Minibinder design against a PhzA/PhzB family protein

The target is a PhzA/PhzB family protein from Pseudomonadota.

Target sequence: MSHLIRDERATNRAAVEAFLNVFPEGGESFFAARQRMGLLAPDYVMELPYAPPGMRRRDTSEHHNARADWLRDVFLTWRRTNGPVIYETTDPKVFWVEAGGEGLTRFWGTPMPYLNDFAIMFVVEDGKVKLFREYFNPINLYPPERIPRFPFGG

Starting binder sequence: MSLEEVIERLRDRPDFDVAMDRLRALLAEGASAEDAVAEVRRMYRAMSEEELSEEELQILVDAIRRR

Every structure and binding effect described here is predicted by computation, not measured.

Round 1 makes two edits to the starting binder, the initial reference: V18A and E39V. Val18, in helix 2, rests on the target's Phe107 and Trp108, while Glu39, in helix 3, hydrogen-bonds to its Trp70. Computed binding goes down. The complex cannot be modelled reliably, so the new contacts and each edit's share are unknown.

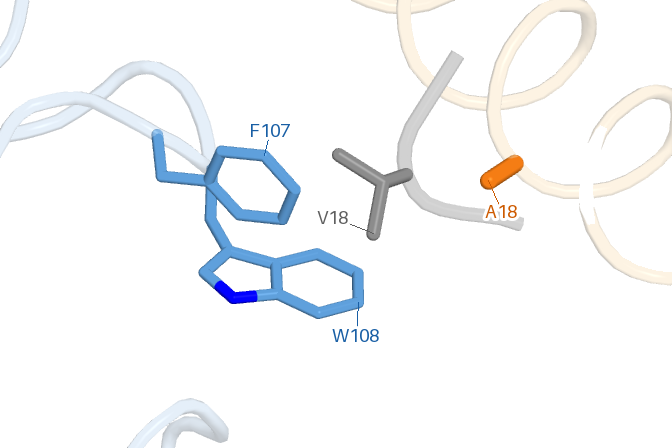
V18A near Phe107 and Trp108, with the old side chain gray, the new one orange and target residues blue. Throughout, dashed lines are the polar contacts of just the one model drawn; the description keeps to bonds found in a majority of the models.

Round 2 pairs D12G with P14D. The loop residue Asp12 has no lasting contact, and Pro14, opening helix 2, lies against the target's Pro52 and Pro53. The pair comes out ahead in the prediction and becomes the reference. Gly12 stays free, but Asp14 also reaches the target's Trp108 and hydrogen-bonds to Tyr142 and the Pro53 backbone. That closer fit may explain the gain, though neither edit is tested alone.

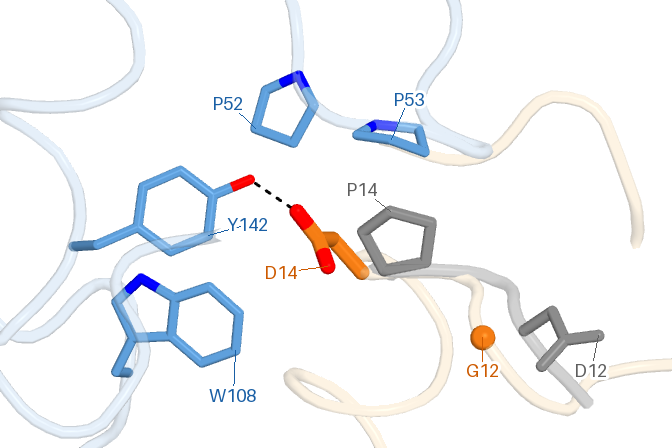
P14D and D12G with target Pro52, Pro53, Trp108 and Tyr142.

Round 3 tries R45L in helix 3, where the backbone of Arg45 hydrogen-bonds to the target's Arg56. The variant is far inferior by the score. Leucine keeps that bond and meets the target's Ala66, but binder Asp14 loses Pro52 and Pro53, suggesting an unfavorable shift of the whole binder.

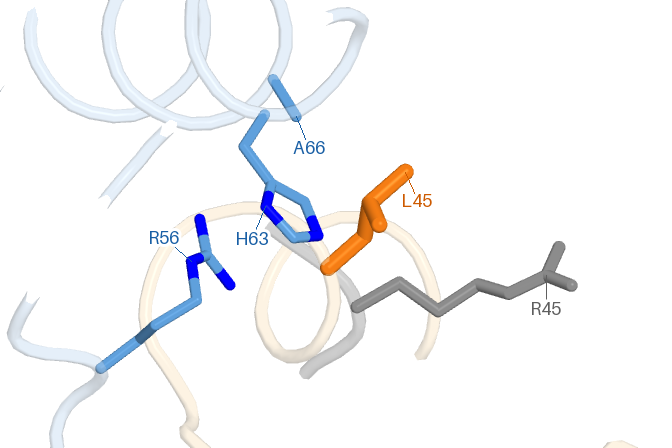
R45L with target Arg56, His63 and Ala66.

In round 4, D14L replaces the aspartate lying among the target's Pro52, Pro53, Trp108 and Tyr142. Computed binding goes up sharply, making this the reference. Leucine gives up the Tyr142 hydrogen bond, keeps the backbone bond to Pro53 and adds the target's Met55 and Phe107. This largely nonpolar pocket probably prefers a hydrocarbon side chain to a charge that is costly to bury.

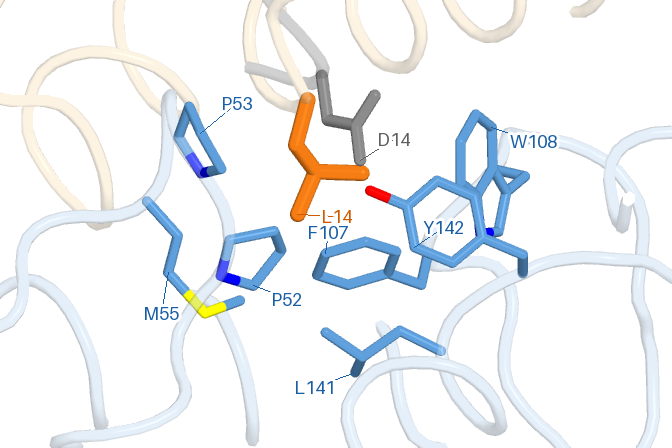
D14L with target Pro52, Met55, Phe107, Trp108 and Tyr142.

Round 5 combines D17E and R22I in helix 2. Asp17 touches the target's Trp108 and forms a salt bridge with Arg146; Arg22 contacts its Trp70 and Trp108 and hydrogen-bonds to the Arg106 backbone. The prediction is about level, so the reference stands. Glu17 preserves the aspartate's contacts, whereas Ile22 only grazes the target, hinting that Arg22 is not essential.

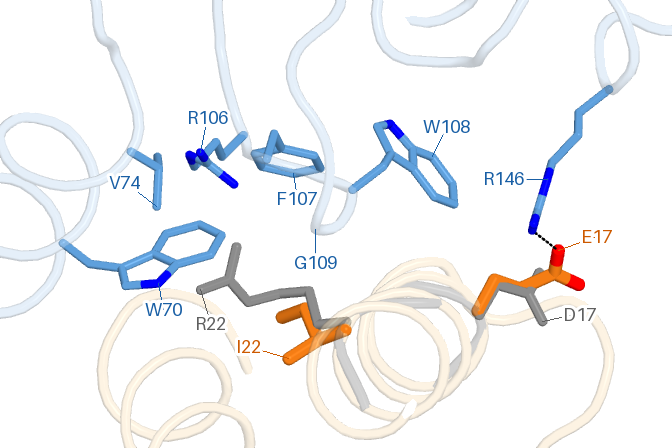
R22I and D17E with target Trp70, Arg106, Trp108 and Arg146.

Round 6 brings R13Q and R22Q. Arg13, in the loop before helix 2, touches the target's Gly54, and Arg22 again starts with Trp70, Trp108 and the Arg106 backbone. Computed binding is essentially unchanged, and neither edit is kept. Gln13 and Gln22 hydrogen-bond to the target backbone at Gly54 and Phe107 respectively, perhaps offsetting bonds lost by binder Glu39 and Arg45.

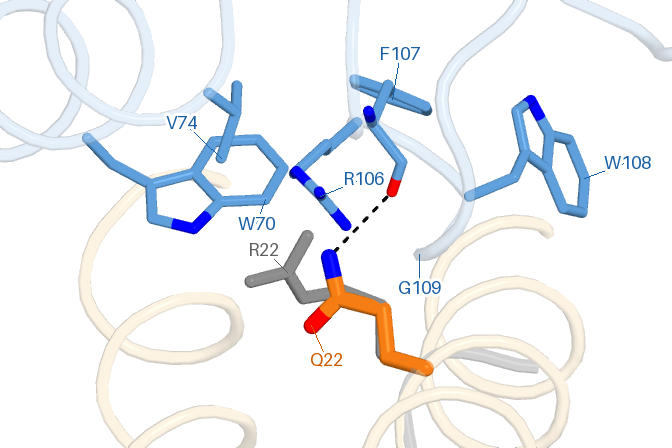
R22Q with target Trp70, Arg106, Phe107 and Trp108.

Round 7 makes A46V in helix 3. Ala46 sits against the target's Trp70, with its backbone bonded to Arg56. The edit comes out behind in the prediction. Valine retains both contacts and adds the target's Ala66 and Arg67, but its branched side chain may crowd this spot, and it suits a helix less well than alanine.

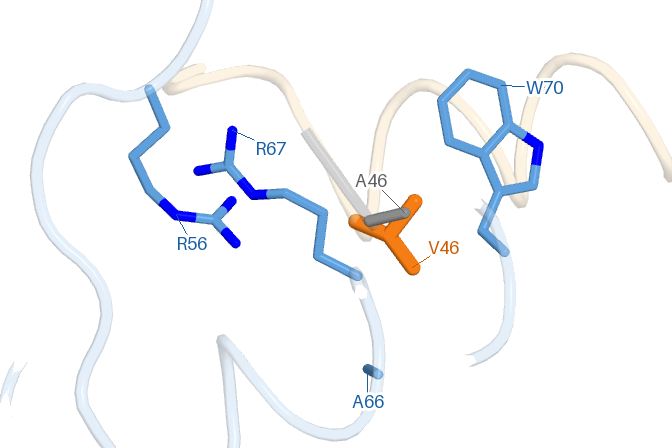
A46V with target Arg56, Ala66, Arg67 and Trp70.

Round 8 joins D15P and E49D. Asp15 lies on the target's Gly54, backbone bonded to backbone, and Glu49, in the loop after helix 3, leans on its Arg56. This design is superior by the score and takes over as the reference. Pro15 still touches Gly54 without that bond, while Asp49 gains a salt bridge to Arg56. Either the charge pair or proline's stiffening of the start of helix 2 could be responsible.

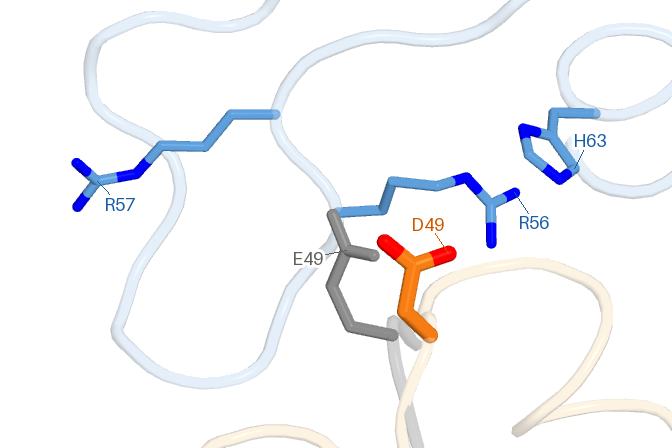
E49D with target Arg56, Arg57 and His63.

Round 9 tests R13E with R42Y. Arg13 now touches the target's Pro53, and Arg42, in helix 3, forms a salt bridge with its Asp73. Computed binding goes down. Glu13 touches Pro53 and Gly54, while Tyr42 meets the target's Trp70 and hydrogen-bonds to Asp73 and the Asp69 backbone. These bonds may be a poor substitute for the salt bridge, although the charge reversal at 13 could also matter.

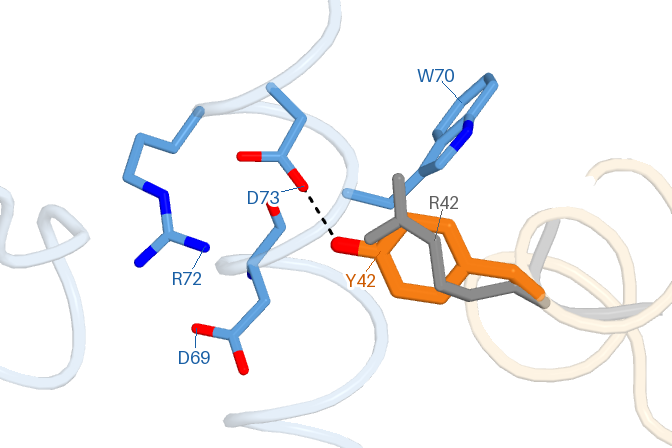
R42Y with target Asp69, Trp70 and Asp73.

In round 10, R13N and R42I replace the same arginines, the partners of the target's Pro53 and Asp73. The design comes out far behind in the prediction. Asn13 touches Gly54 instead, and Ile42 finds no lasting partner. Isoleucine cannot pair with an acid, which plausibly accounts for part of the loss.

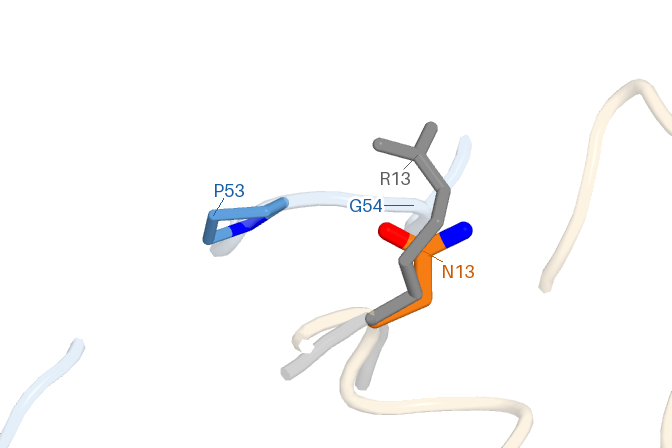
R13N with target Pro53 and Gly54.

Round 11 couples G12P with R42A. Gly12 only brushes the target's Pro53, while Arg42 pairs with its Asp73. Computed binding goes down steeply. Neither new residue holds on to the target, and binder Arg13 and Arg22 lose contacts. The missing salt bridge and a stiffened loop are both possible causes.

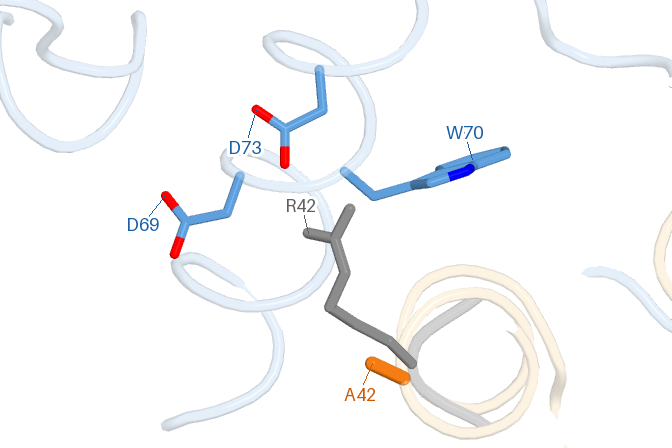
R42A with target Asp69, Trp70 and Asp73.

Round 12 makes R13L alone, at the arginine resting on the target's Pro53. By the score, it is far inferior. Leucine touches both Pro53 and Gly54, yet binder Asp49 loses its salt bridge to Arg56. The local contacts do not explain so large a drop; this loop position may prefer a long polar side chain.

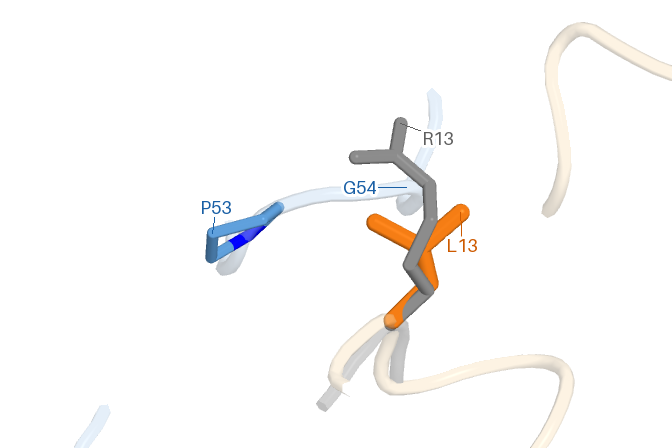
R13L with target Pro53 and Gly54.

Round 13 tries D49H at the aspartate that forms a salt bridge with the target's Arg56. It comes out far behind in the prediction. Histidine still touches Arg56 but, lacking a negative charge, makes no salt bridge. This single edit suggests that the acid matters more than mere contact.

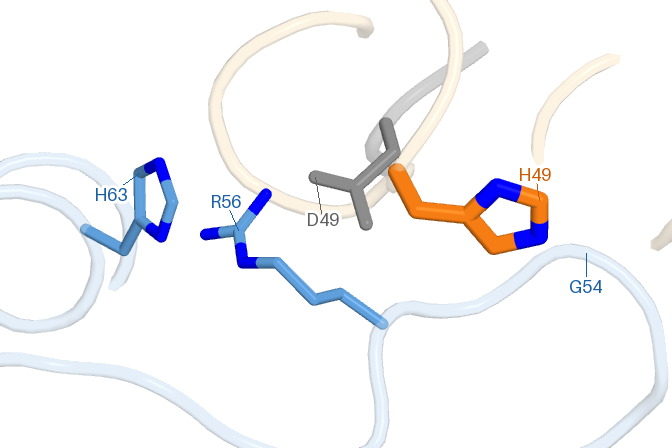
D49H with target Gly54, Arg56 and His63.

Round 14 combines L14F and P15G. Leu14 occupies the target pocket of Pro52, Met55, Phe107, Trp108 and Tyr142, and Pro15 touches Gly54. Computed binding goes down by a wide margin. Phe14 trades Phe107 for the target's Leu141, and Gly15 loses contact. The ring may fit poorly, or glycine may loosen the helix; the pairing leaves this open.

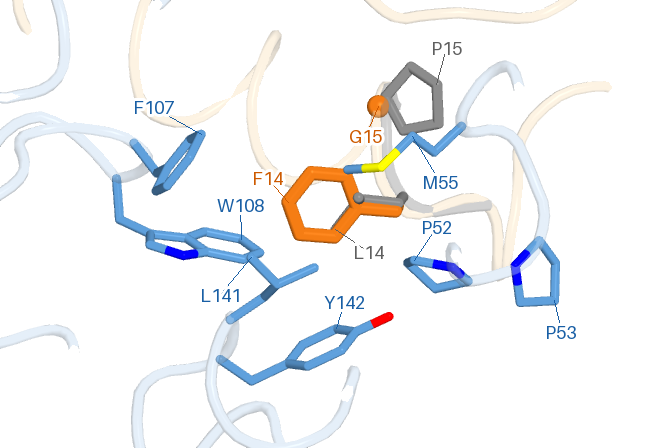
L14F and P15G with target Met55, Phe107, Trp108 and Leu141.

Round 15 pairs R42Q with E50A. Arg42 has its salt bridge to the target's Asp73, while the loop residue Glu50 just skims Gly54. The result is inferior by the score. Neither replacement keeps a stable contact. The lost charge pair is again a likely contributor, though Arg42 is never changed alone.

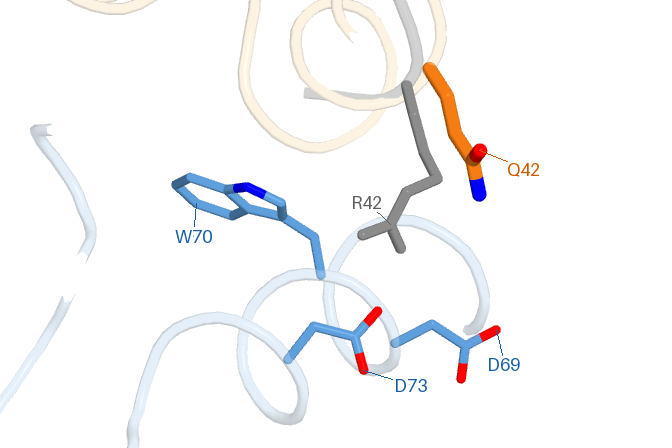
R42Q with target Asp69, Trp70 and Asp73.

In round 16, L14A shortens the leucine nestled among the target's Pro52, Met55, Phe107, Trp108 and Tyr142. Computed binding goes down heavily. Alanine retains only Pro52 and the backbone bond to Pro53, so being nonpolar appears insufficient without the bulk to fill the pocket.

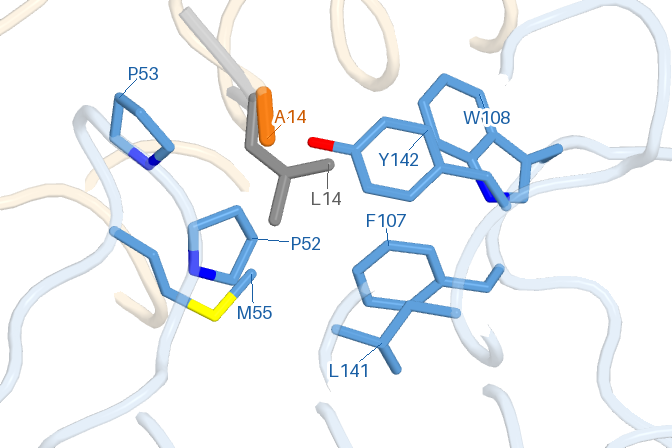
L14A with target Pro52, Met55, Phe107, Trp108 and Tyr142.

Round 17 makes D17P, where Asp17 lies against the target's Trp108. The variant comes out far behind in the prediction. Proline still touches Trp108, but binder Arg22 loses its contacts. Lacking a backbone NH and sitting further into helix 2 than Pro15, it probably distorts the helix.

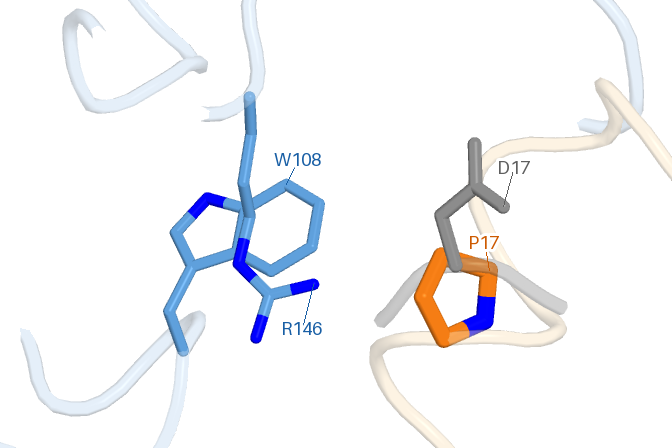
D17P with target Trp108 and Arg146.

Round 18 tests M47I at the end of helix 3. Met47 contacts the target's Trp70 and Phe107 and shares a backbone hydrogen bond with Arg56. The score shows a near tie, and the reference stays. Isoleucine keeps Trp70 and the backbone bond but misses Phe107, suggesting that this contact is dispensable.

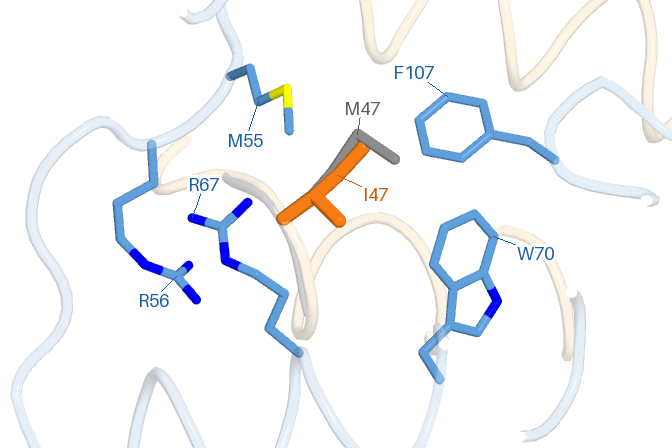
M47I with target Arg56, Trp70 and Phe107.

Round 19 makes V18P and R22K. Val18 rests on the target's Phe107 and Trp108, and Arg22 contacts its Trp70, Trp108 and Arg106 backbone. Computed binding goes down sharply. Pro18 keeps valine's partners and Lys22 touches the target's Trp108 and Gly109, but binder Leu14 loses Pro52 and Pro53. Since other replacements at 22 seem tolerated, proline disrupting helix 2 is the likelier cause.

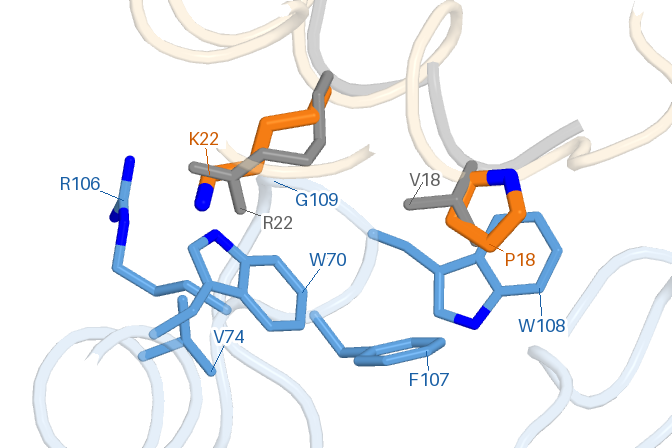
R22K and V18P with target Trp70, Arg106, Phe107 and Trp108.

The best design is the reference from round 8, carrying D12G, P14L, D15P and E49D relative to the start. It is far superior to the starting binder by the score, and its interface is predicted with confidence.

Final binder sequence: MSLEEVIERLRGRLPFDVAMDRLRALLAEGASAEDAVAEVRRMYRAMSDEELSEEELQILVDAIRRR

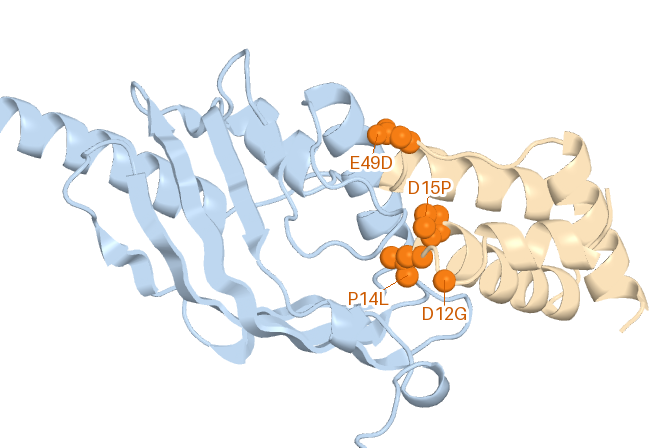
The final complex, with the target pale blue, the binder pale orange and side chains that differ from the start as orange spheres.

The predictions favor, above all, a medium-sized nonpolar side chain at binder position 14, where leucine fills the target pocket of Pro52, Met55, Phe107, Trp108 and Tyr142 better than aspartate or alanine. They also favor an acid at 49 facing the target's Arg56, a small residue at 46 against Trp70 and, less certainly, arginine at 42 facing Asp73. Binder Val18 covers Phe107 and Trp108, and Arg13 and Arg45 are best retained, while position 22 and a nonpolar position 47 allow some freedom.

The predictions argue against leucine at 13 or 45, histidine at 49 and proline within helix 2 at 17 or probably 18, although proline is accepted near the helix's start at 15. Extra contact alone is a poor guide, since Leu13, Leu45 and Val46 each touch more of the target while lowering computed binding.